Substitutions in a nanobody against ribosomal protein bS16

The target is small ribosomal subunit protein bS16 from Bacteria candidate phyla: MVKIRLAKVGKKNRPAYRIVAINSQSKRNGRSLDILGHFDPFQKEAGRFAVDKERLNKWIENGAQLSKAVSDLLDGVYKFSPYHGSTKKT

The starting nanobody, numbered sequentially like the target, is: QVQLQESGGGLVQPGSSLRLSCAASGFPENVLGMAWVRQAPGKGPEWVSSIYYSGVNKWYATSVKGRFSISRDNPSKTLYLQMNSLRPEDSAVYYCARDVLLSVDNTREYRGQGTQVTVSS

Modelled complex:
């Protein structure tokens, strides 16, 4: 099963993300099948979010599933949290 | 319930321009990403262009890059497609829809009647 999800990259305290197609059953060297774009929450405007929609649409037509994070990004409702509080209610 | 109505199509010569409009109603207060999709006779639907909810990010199929321009006016809930340098292969019924990347299953009930664009000499 192919999934479209965010893959974390960038520095430890300044994460950025690639938007990738990946086989959810893939293992080791679990490298992506395709790199479709990026999301950099610390960038402004055009540098913040980019995706190759034509290739993304092709993966979806072929049965790939969007993760909620990518779906929310496309809808413009994604909420980025810069850190995880260990004591916050789950 | 979201309602979508496309307009602005017509019969034009190659090299002409047309501007399509899509009137939307029934959206929640937050505006969603929108897309133009076209379908020529005997072919499956073809994604043409998408625009982010804010209007900042815009995407185009390779076949239309440089010729088409998508835009939106969020206060009036209207989506536009400016089509320049039209070619015969652009002939199709054009539909506006929510951006189809949210779900494979949602295109049928989330698009309007379409507007016919015909480009012929």
């Amino acid at each position: 099963m192919v999934k479209i999800r965010l893959a974390k990259v960038g520095k430890k305290n300044r994460p950025a993300y690639r938007i990738v197609a990946i086989n959810s059953q893939s293992k080791r060297n679990g490298r992506s099948l395709d790199i479709l774009g990026h999301f950099d929450p610390f960038q402004k405007e055009a540098g913040r979010f980019a995706v190759d929609k034509e290739r993304l649409n092709k993966w979806i037509e072929n049965g790939a599933q969007l993760s909620k994070a990518v779906s929310d990004l496309l809808d413009g409702v994604y909420k980025f949290s810069p850190y995880h509080g260990s004591t916050k209610k789950t | 319930q979201v309602q979508l109505q496309e307009s602005g199509g017509g019969l034009v010569q190659p090299g002409s321009s047309l501007r399509l409009s899509c009137a939307a109603s029934g959206f929640p207060e937050n505006v969603l990403g929108m897309a133009w999709v076209r379908q020529a006779p005997g072919k499956g639907p073809e994604w043409v262009s998408s625009i982010y909810y804010s209007g900042v990010n815009k995407w185009y199929a390779t076949s239309v890059k440089g010729r088409f321009s998508i835009s939106r006016d969020n206060p009036s809930k209207t989506l536009y497609l400016q089509m320049n340098s039209l070619r015969p292969e652009d002939s199709a019924v054009y539909y506006c829809a929510r951006d189809v990347l949210l779900s494979v299953d949602n295109t049928r009930e989330y698009r309007g009647q379409g507007t016919q664009v015909t480009v012929s000499s």

All structures and binding outcomes here are computed predictions, and none has been measured.

What does S50K/R98K/L101K do, given that the binder's Ser50 grazes target Lys53, its Arg98 forms a salt bridge with target Asp75, and its Leu101 makes no lasting contact? The mutant is predicted to bind worse than its parent, the starting design. It cannot be placed reliably on the target. A lysine at 50 might repel target Lys53, but the three effects cannot be separated.

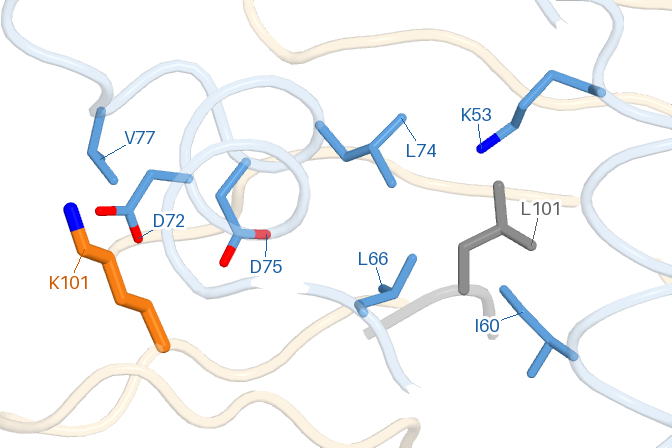
L101K is overlaid on the parent's pose with target Lys53, Ile60 and Leu74, the old side chain in gray, the new in orange and target residues in blue. Only one of the repeated predictions is pictured each time, with dashes for its possible hydrogen bonds; the discussion ignores those that don't recur across predictions.

What about L102F, at a CDR3 leucine with no regular partner on the target? This substitution is predicted to be damaging. The model finds no dependable binding geometry, and the contacts do not explain why.

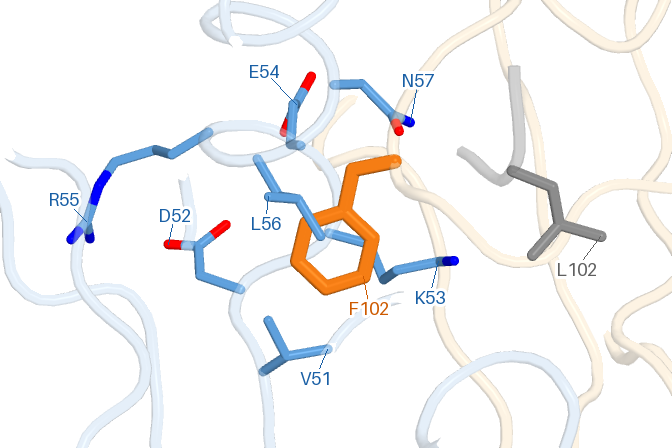
L102F is overlaid on the parent's pose with target residues Val51 through Asn57.

How does L32Y fare, when Leu32 in CDR1 only brushes target Asp75? It is predicted to be advantageous, and this mutant becomes the parent. Tyr32 rests against target Asp75 and Val77, so the larger ring probably covers surface that leucine could hardly reach.

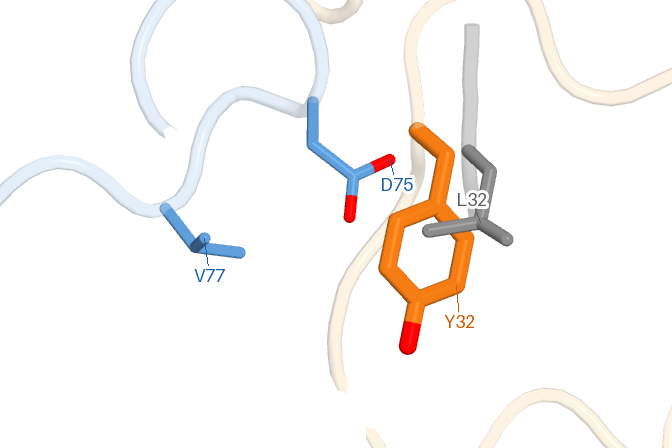
L32Y is shown with target Asp75 and Val77.

The binder's Val31 skims target Asp75, its Tyr53 lies against target Gly76, and its Val100 meets target Ser71, Leu74 and Asp75. What follows from V31K/Y53A/V100R? Binding is predicted to be worse, with no well-defined complex. Either losing the ring or fitting in two long, charged side chains could be responsible.

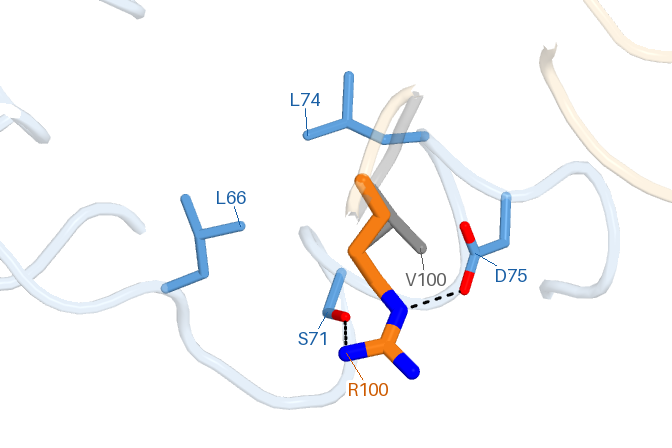
V100R is shown with target Leu66, Ser71, Leu74 and Asp75.

In CDR3, Arg98 and Asp99 form salt bridges with target Asp75 and Lys53 respectively, while Ser103 touches target Ile60. What is the effect of R98Q/D99N/S103N? The combination is predicted to be severely damaging. No reliable pose emerges, plausibly because neutral amides can form hydrogen bonds but cannot replace the charge pairs.

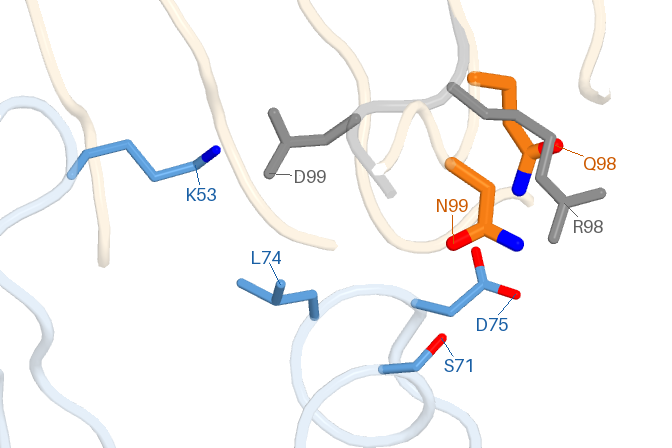
D99N and R98Q are overlaid on the parent's pose with target Lys53 and Asp75.

What does Y52F/N57D/D99F do? In CDR2, Tyr52 contacts target Phe49 and Leu74 and hydrogen-bonds to the target's Leu73 backbone, while Asn57 bonds to its Phe49 backbone. The binder's Asp99 pairs with target Lys53. This mutant is predicted to bind far worse, and its placement is uncertain. Each substitution removes or alters a polar group in use, so the losses may add up.

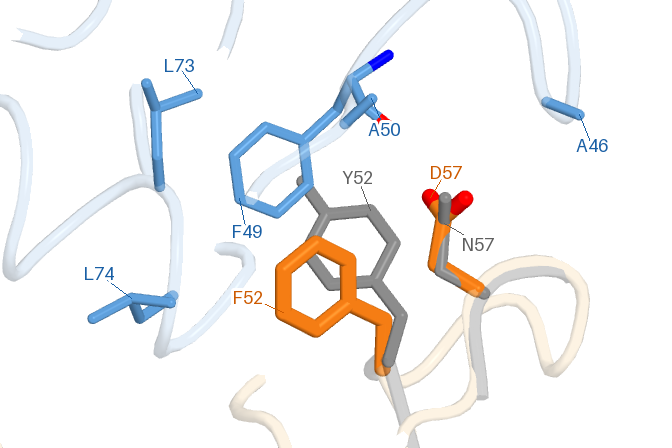
Y52F and N57D are overlaid on the parent's pose with target Phe49, Leu73 and Leu74.

What happens with V100R alone, replacing the CDR3 valine nestled against target Ser71, Leu74 and Asp75? The prediction is worse binding. No convincing complex forms, which suggests that this parent cannot accommodate a long, charged side chain where the compact valine sits.

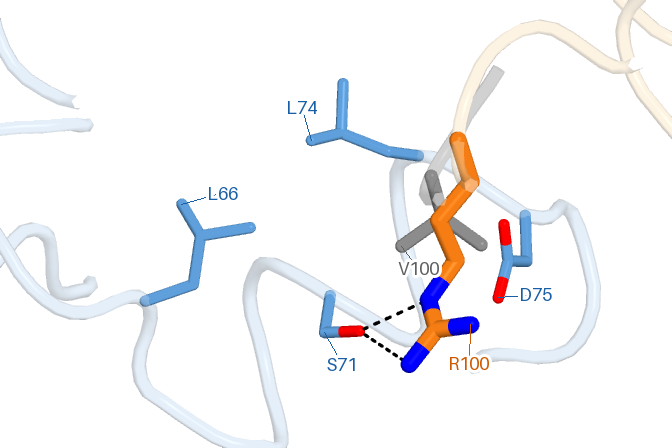
V100R appears with target Leu66, Ser71, Leu74 and Asp75.

And V31K alone, at the CDR1 valine in glancing contact with target Asp75? It is predicted to be damaging. The model gives no trustworthy pose and thus no clear cause, but a nearby acid is evidently not enough to favor lysine.

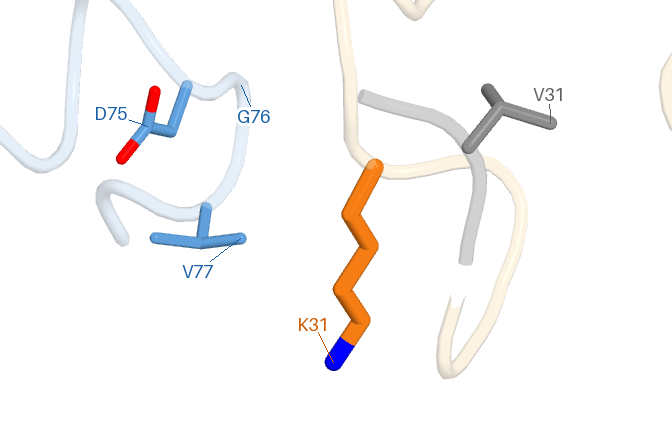
V31K is shown with target Asp75, Gly76 and Val77.

What comes of G33A/Y52N/V100R? Gly33 in CDR1 lightly touches target Leu74 and Asp75. The binder's Tyr52 meets target Phe49, Leu74 and the Leu73 backbone, and its Val100 meets target Ser71, Leu74 and Asp75. The mutant is predicted to bind far better and becomes the parent, retaining Tyr32.

Its Arg100 lies along target Ile60, Leu66 and Leu74, hydrogen-bonds to Ser71 and forms a salt bridge with Asp75, a setting that suits arginine's hydrocarbon stem and charged tip. The binder's Ala33 and Tyr53 gain backbone hydrogen bonds to target Asp75, its Asn52 rests on target Gly76, and its Trp59 reaches target Leu74. In exchange, Tyr32 loosens from target Asp75, Tyr53 leaves target Gly76, and binder Asn57 loses its hydrogen bond. Since V100R alone is predicted to be damaging, the smaller residue at 52, the alanine at 33, or both probably allow an arrangement in which arginine fits.

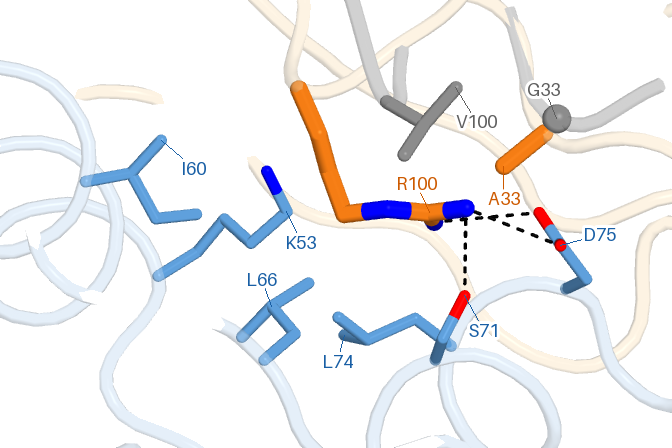
V100R and G33A are shown with target Ile60, Leu66, Ser71, Leu74 and Asp75, the old binder overlaid on the new pose.

How does S103G fare, with Ser103 in CDR3 now resting against target Glu61? It is predicted to be highly damaging. Gly103 makes only faint contact with target Ile60 and Glu61. Besides losing a side chain, the loop that carries Arg100 may become too flexible.

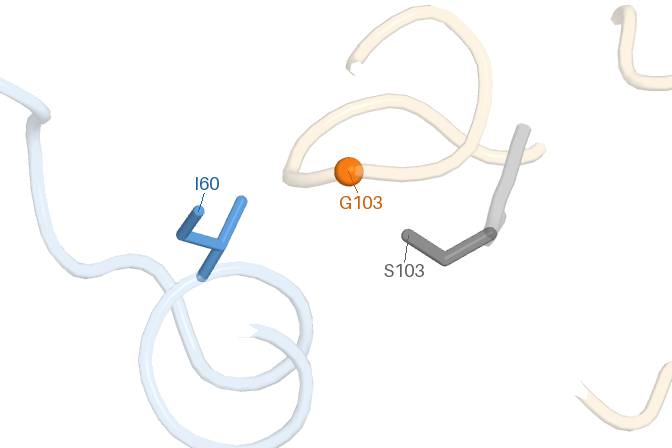
S103G is shown with target Ile60, the old binder overlaid on the new pose.

The binder's Asn52 touches target Gly76, its Trp59 covers target Phe49, Val51, Lys53 and Leu74, and its Arg98 now has no stable partner. What does N52P/W59F/R98Q do? Much worse binding is predicted. Phe59 keeps the same neighbors and Pro52 meets target Leu74 and Asp75, but the nanobody shifts, and its Ala33 and Tyr53 lose their backbone bonds to target Asp75. New contacts from the binder's Ser54, Asn57 and Leu101 apparently cannot compensate.

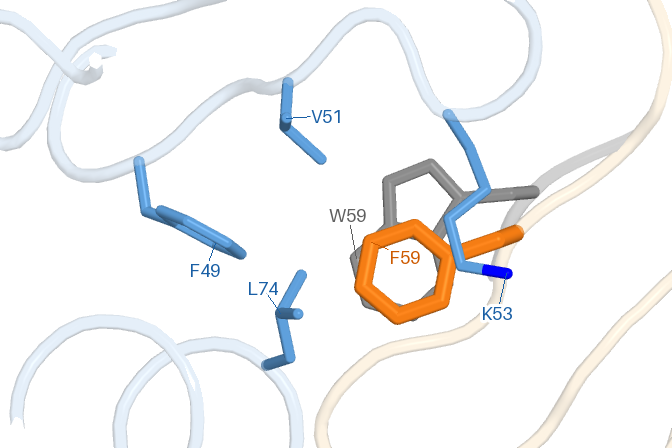
W59F is shown with target Phe49, Val51, Lys53 and Leu74.

What of V31K/S54N/N57L, where the binder's Val31 leans on target Val77, its Ser54 has no persistent contact, and its Asn57 lies against target Phe49? This mutant is predicted to bind far worse. Leu57 still meets target Phe49 and Asn54 stays unengaged, but Lys31 only grazes target Asp75 and Val77. The backbone bonds from Ala33 and Tyr53 to target Asp75 disappear, a likely part of the cost.

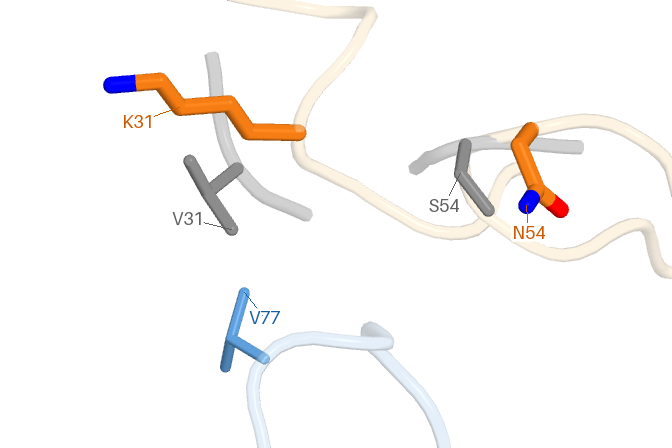
V31K and S54N are shown with target Val77.

The binder's Tyr32 and Ser50 just reach target Asp75 and Lys53 respectively, and its Tyr53 bonds to Asp75 backbone to backbone. How does Y32A/S50Y/Y53G compare? It is predicted to be very damaging, with no settled pose. Removing two rings may loosen the loops, and adding one at 50 may crowd the interface, though none of these effects is isolated.

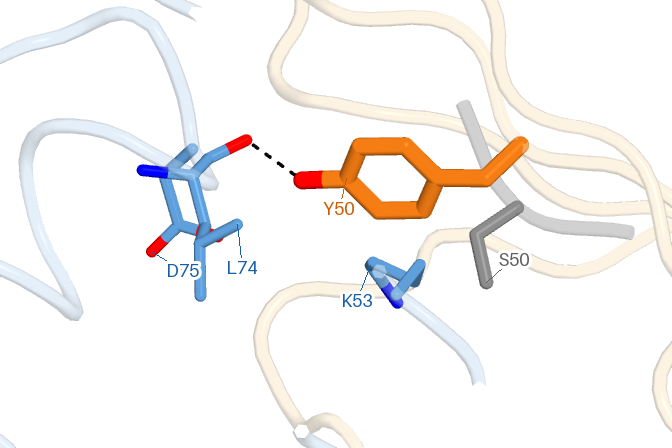
S50Y is shown with target Lys53, Leu74 and Asp75.

What happens when D99Q alone replaces the CDR3 aspartate paired with target Lys53? Predicted binding is far worse. The complex is no longer well defined, and since glutamine is polar but neutral, the missing charge is the likely reason.

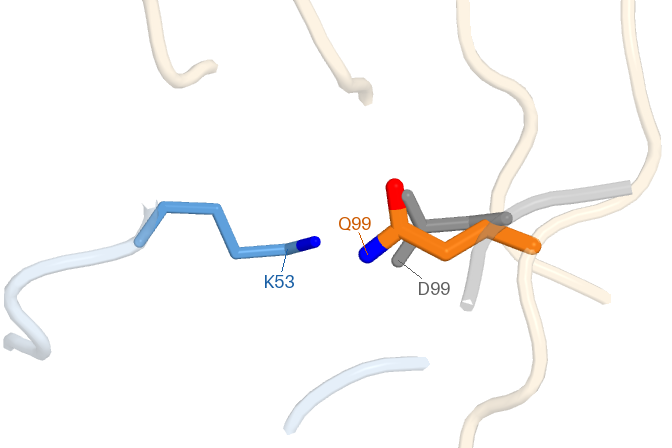
D99Q is overlaid on the parent's pose with target Lys53.

In CDR2, Tyr53 shares a backbone bond with target Asp75, Val56 has no consistent contact, and Asn57 touches target Phe49. What results from Y53R/V56G/N57L? The set is predicted to be strongly damaging. Arg53 forms a salt bridge with target Asp75 in place of the backbone bond, and Leu57 stays on target Phe49. However, the binder's Ala33 loses its bond to Asp75 and its Trp59 leaves Phe49, which seems to outweigh the new charge pair.

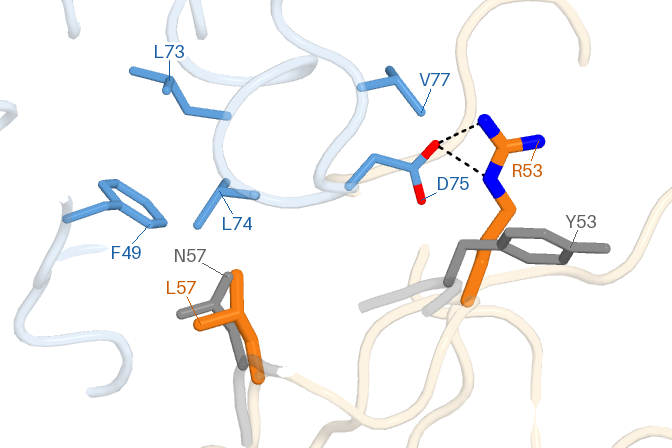
N57L and Y53R are shown with target Phe49, Leu74 and Asp75.

What does N57W do at the CDR2 asparagine beside target Phe49? The mutant is predicted to bind much worse and cannot be positioned with confidence. Although aromatic rings often stack, tryptophan may be too bulky for this space.

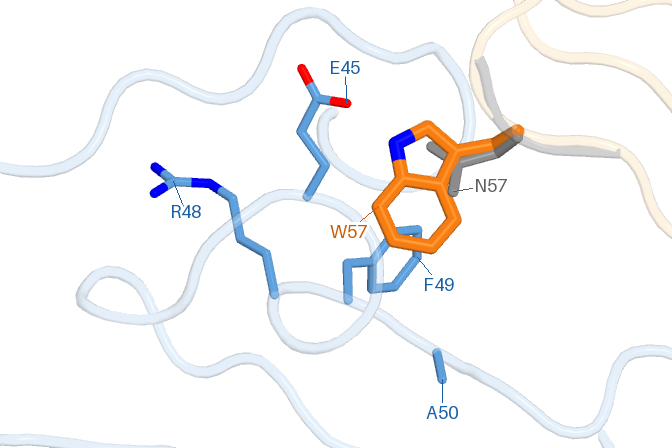
N57W is overlaid on the parent's pose with target Glu45, Arg48 and Phe49.

How about N52F, at the CDR2 asparagine against target Gly76? It is predicted to be severely damaging, and no reliable complex results. A ring at 52 may conflict with the arrangement that Arg100 needs, which would also explain the predicted cost of V100R when Tyr52 is present.

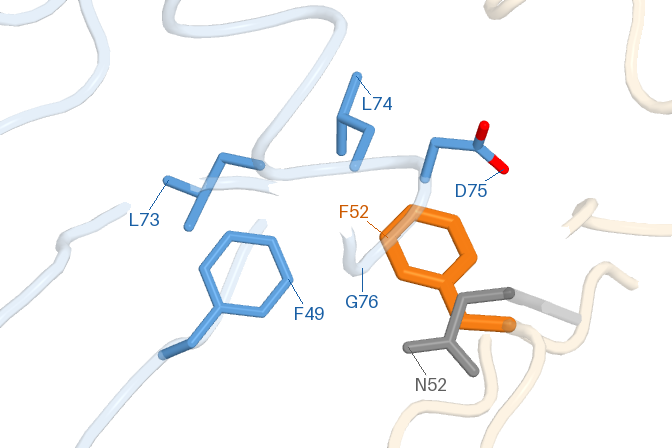
N52F is shown with target Phe49, Leu74, Asp75 and Gly76.

What is the effect of D99G, at the binder's salt bridge to target Lys53? Far worse binding is predicted, with the pose unresolved. Glycine may loosen CDR3, but the similar result with glutamine points to loss of the carboxylate.

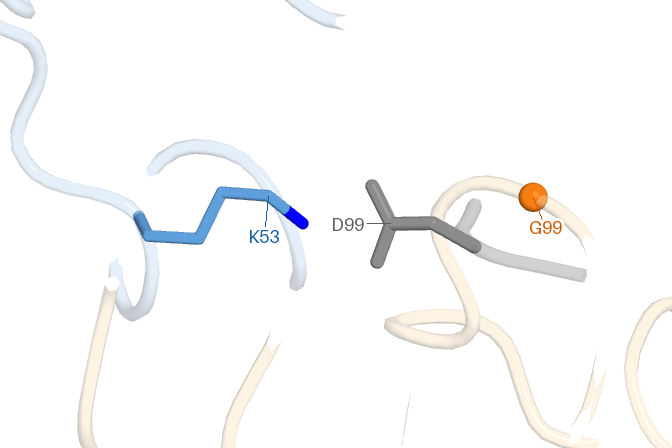
D99G is overlaid on the parent's pose with target Lys53.

The best design overall carries L32Y/G33A/Y52N/V100R and is predicted to bind far better than the starting nanobody: QVQLQESGGGLVQPGSSLRLSCAASGFPENVYAMAWVRQAPGKGPEWVSSINYSGVNKWYATSVKGRFSISRDNPSKTLYLQMNSLRPEDSAVYYCARDRLLSVDNTREYRGQGTQVTVSS

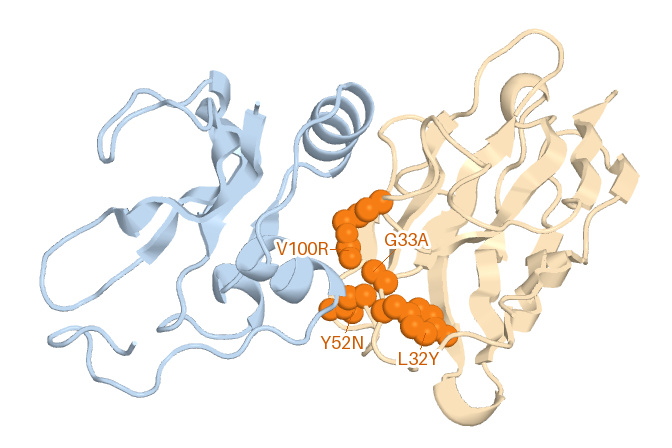
The final complex is shown with the target in pale blue, the binder in pale orange and the side chains that differ from the start as orange spheres.

The predictions favor a binder that engages both charged and nonpolar parts of this target. They favor aspartate at 99 opposite target Lys53, and arginine at 100 crossing target Ile60, Leu66 and Leu74 to reach Ser71 and Asp75. That arginine is favored only in the company of Ala33 and Asn52, in an arrangement where the backbones of binder positions 33 and 53 also hold target Asp75.

Around this core, the favored design keeps an aromatic Trp59 over target Phe49, Val51, Lys53 and Leu74. Its framework, left unvaried, sets Trp47 against target Lys53, Glu54 and Asn57 and hydrogen-bonds Thr62 to Glu54. Modest side chains fill out the contact, with binder Val31, Asn57 and Ser103 on target Val77, Phe49 and Glu61 respectively, and tyrosine is preferred to leucine at 32.

The predictions disfavor a neutral residue at binder position 99, lysine at 31, tryptophan at 57, phenylalanine at 102, glycine at 103, and an aromatic ring at 52 alongside Arg100. They also disfavor combinations that give up the backbone bonds to target Asp75, even when new contacts appear in return.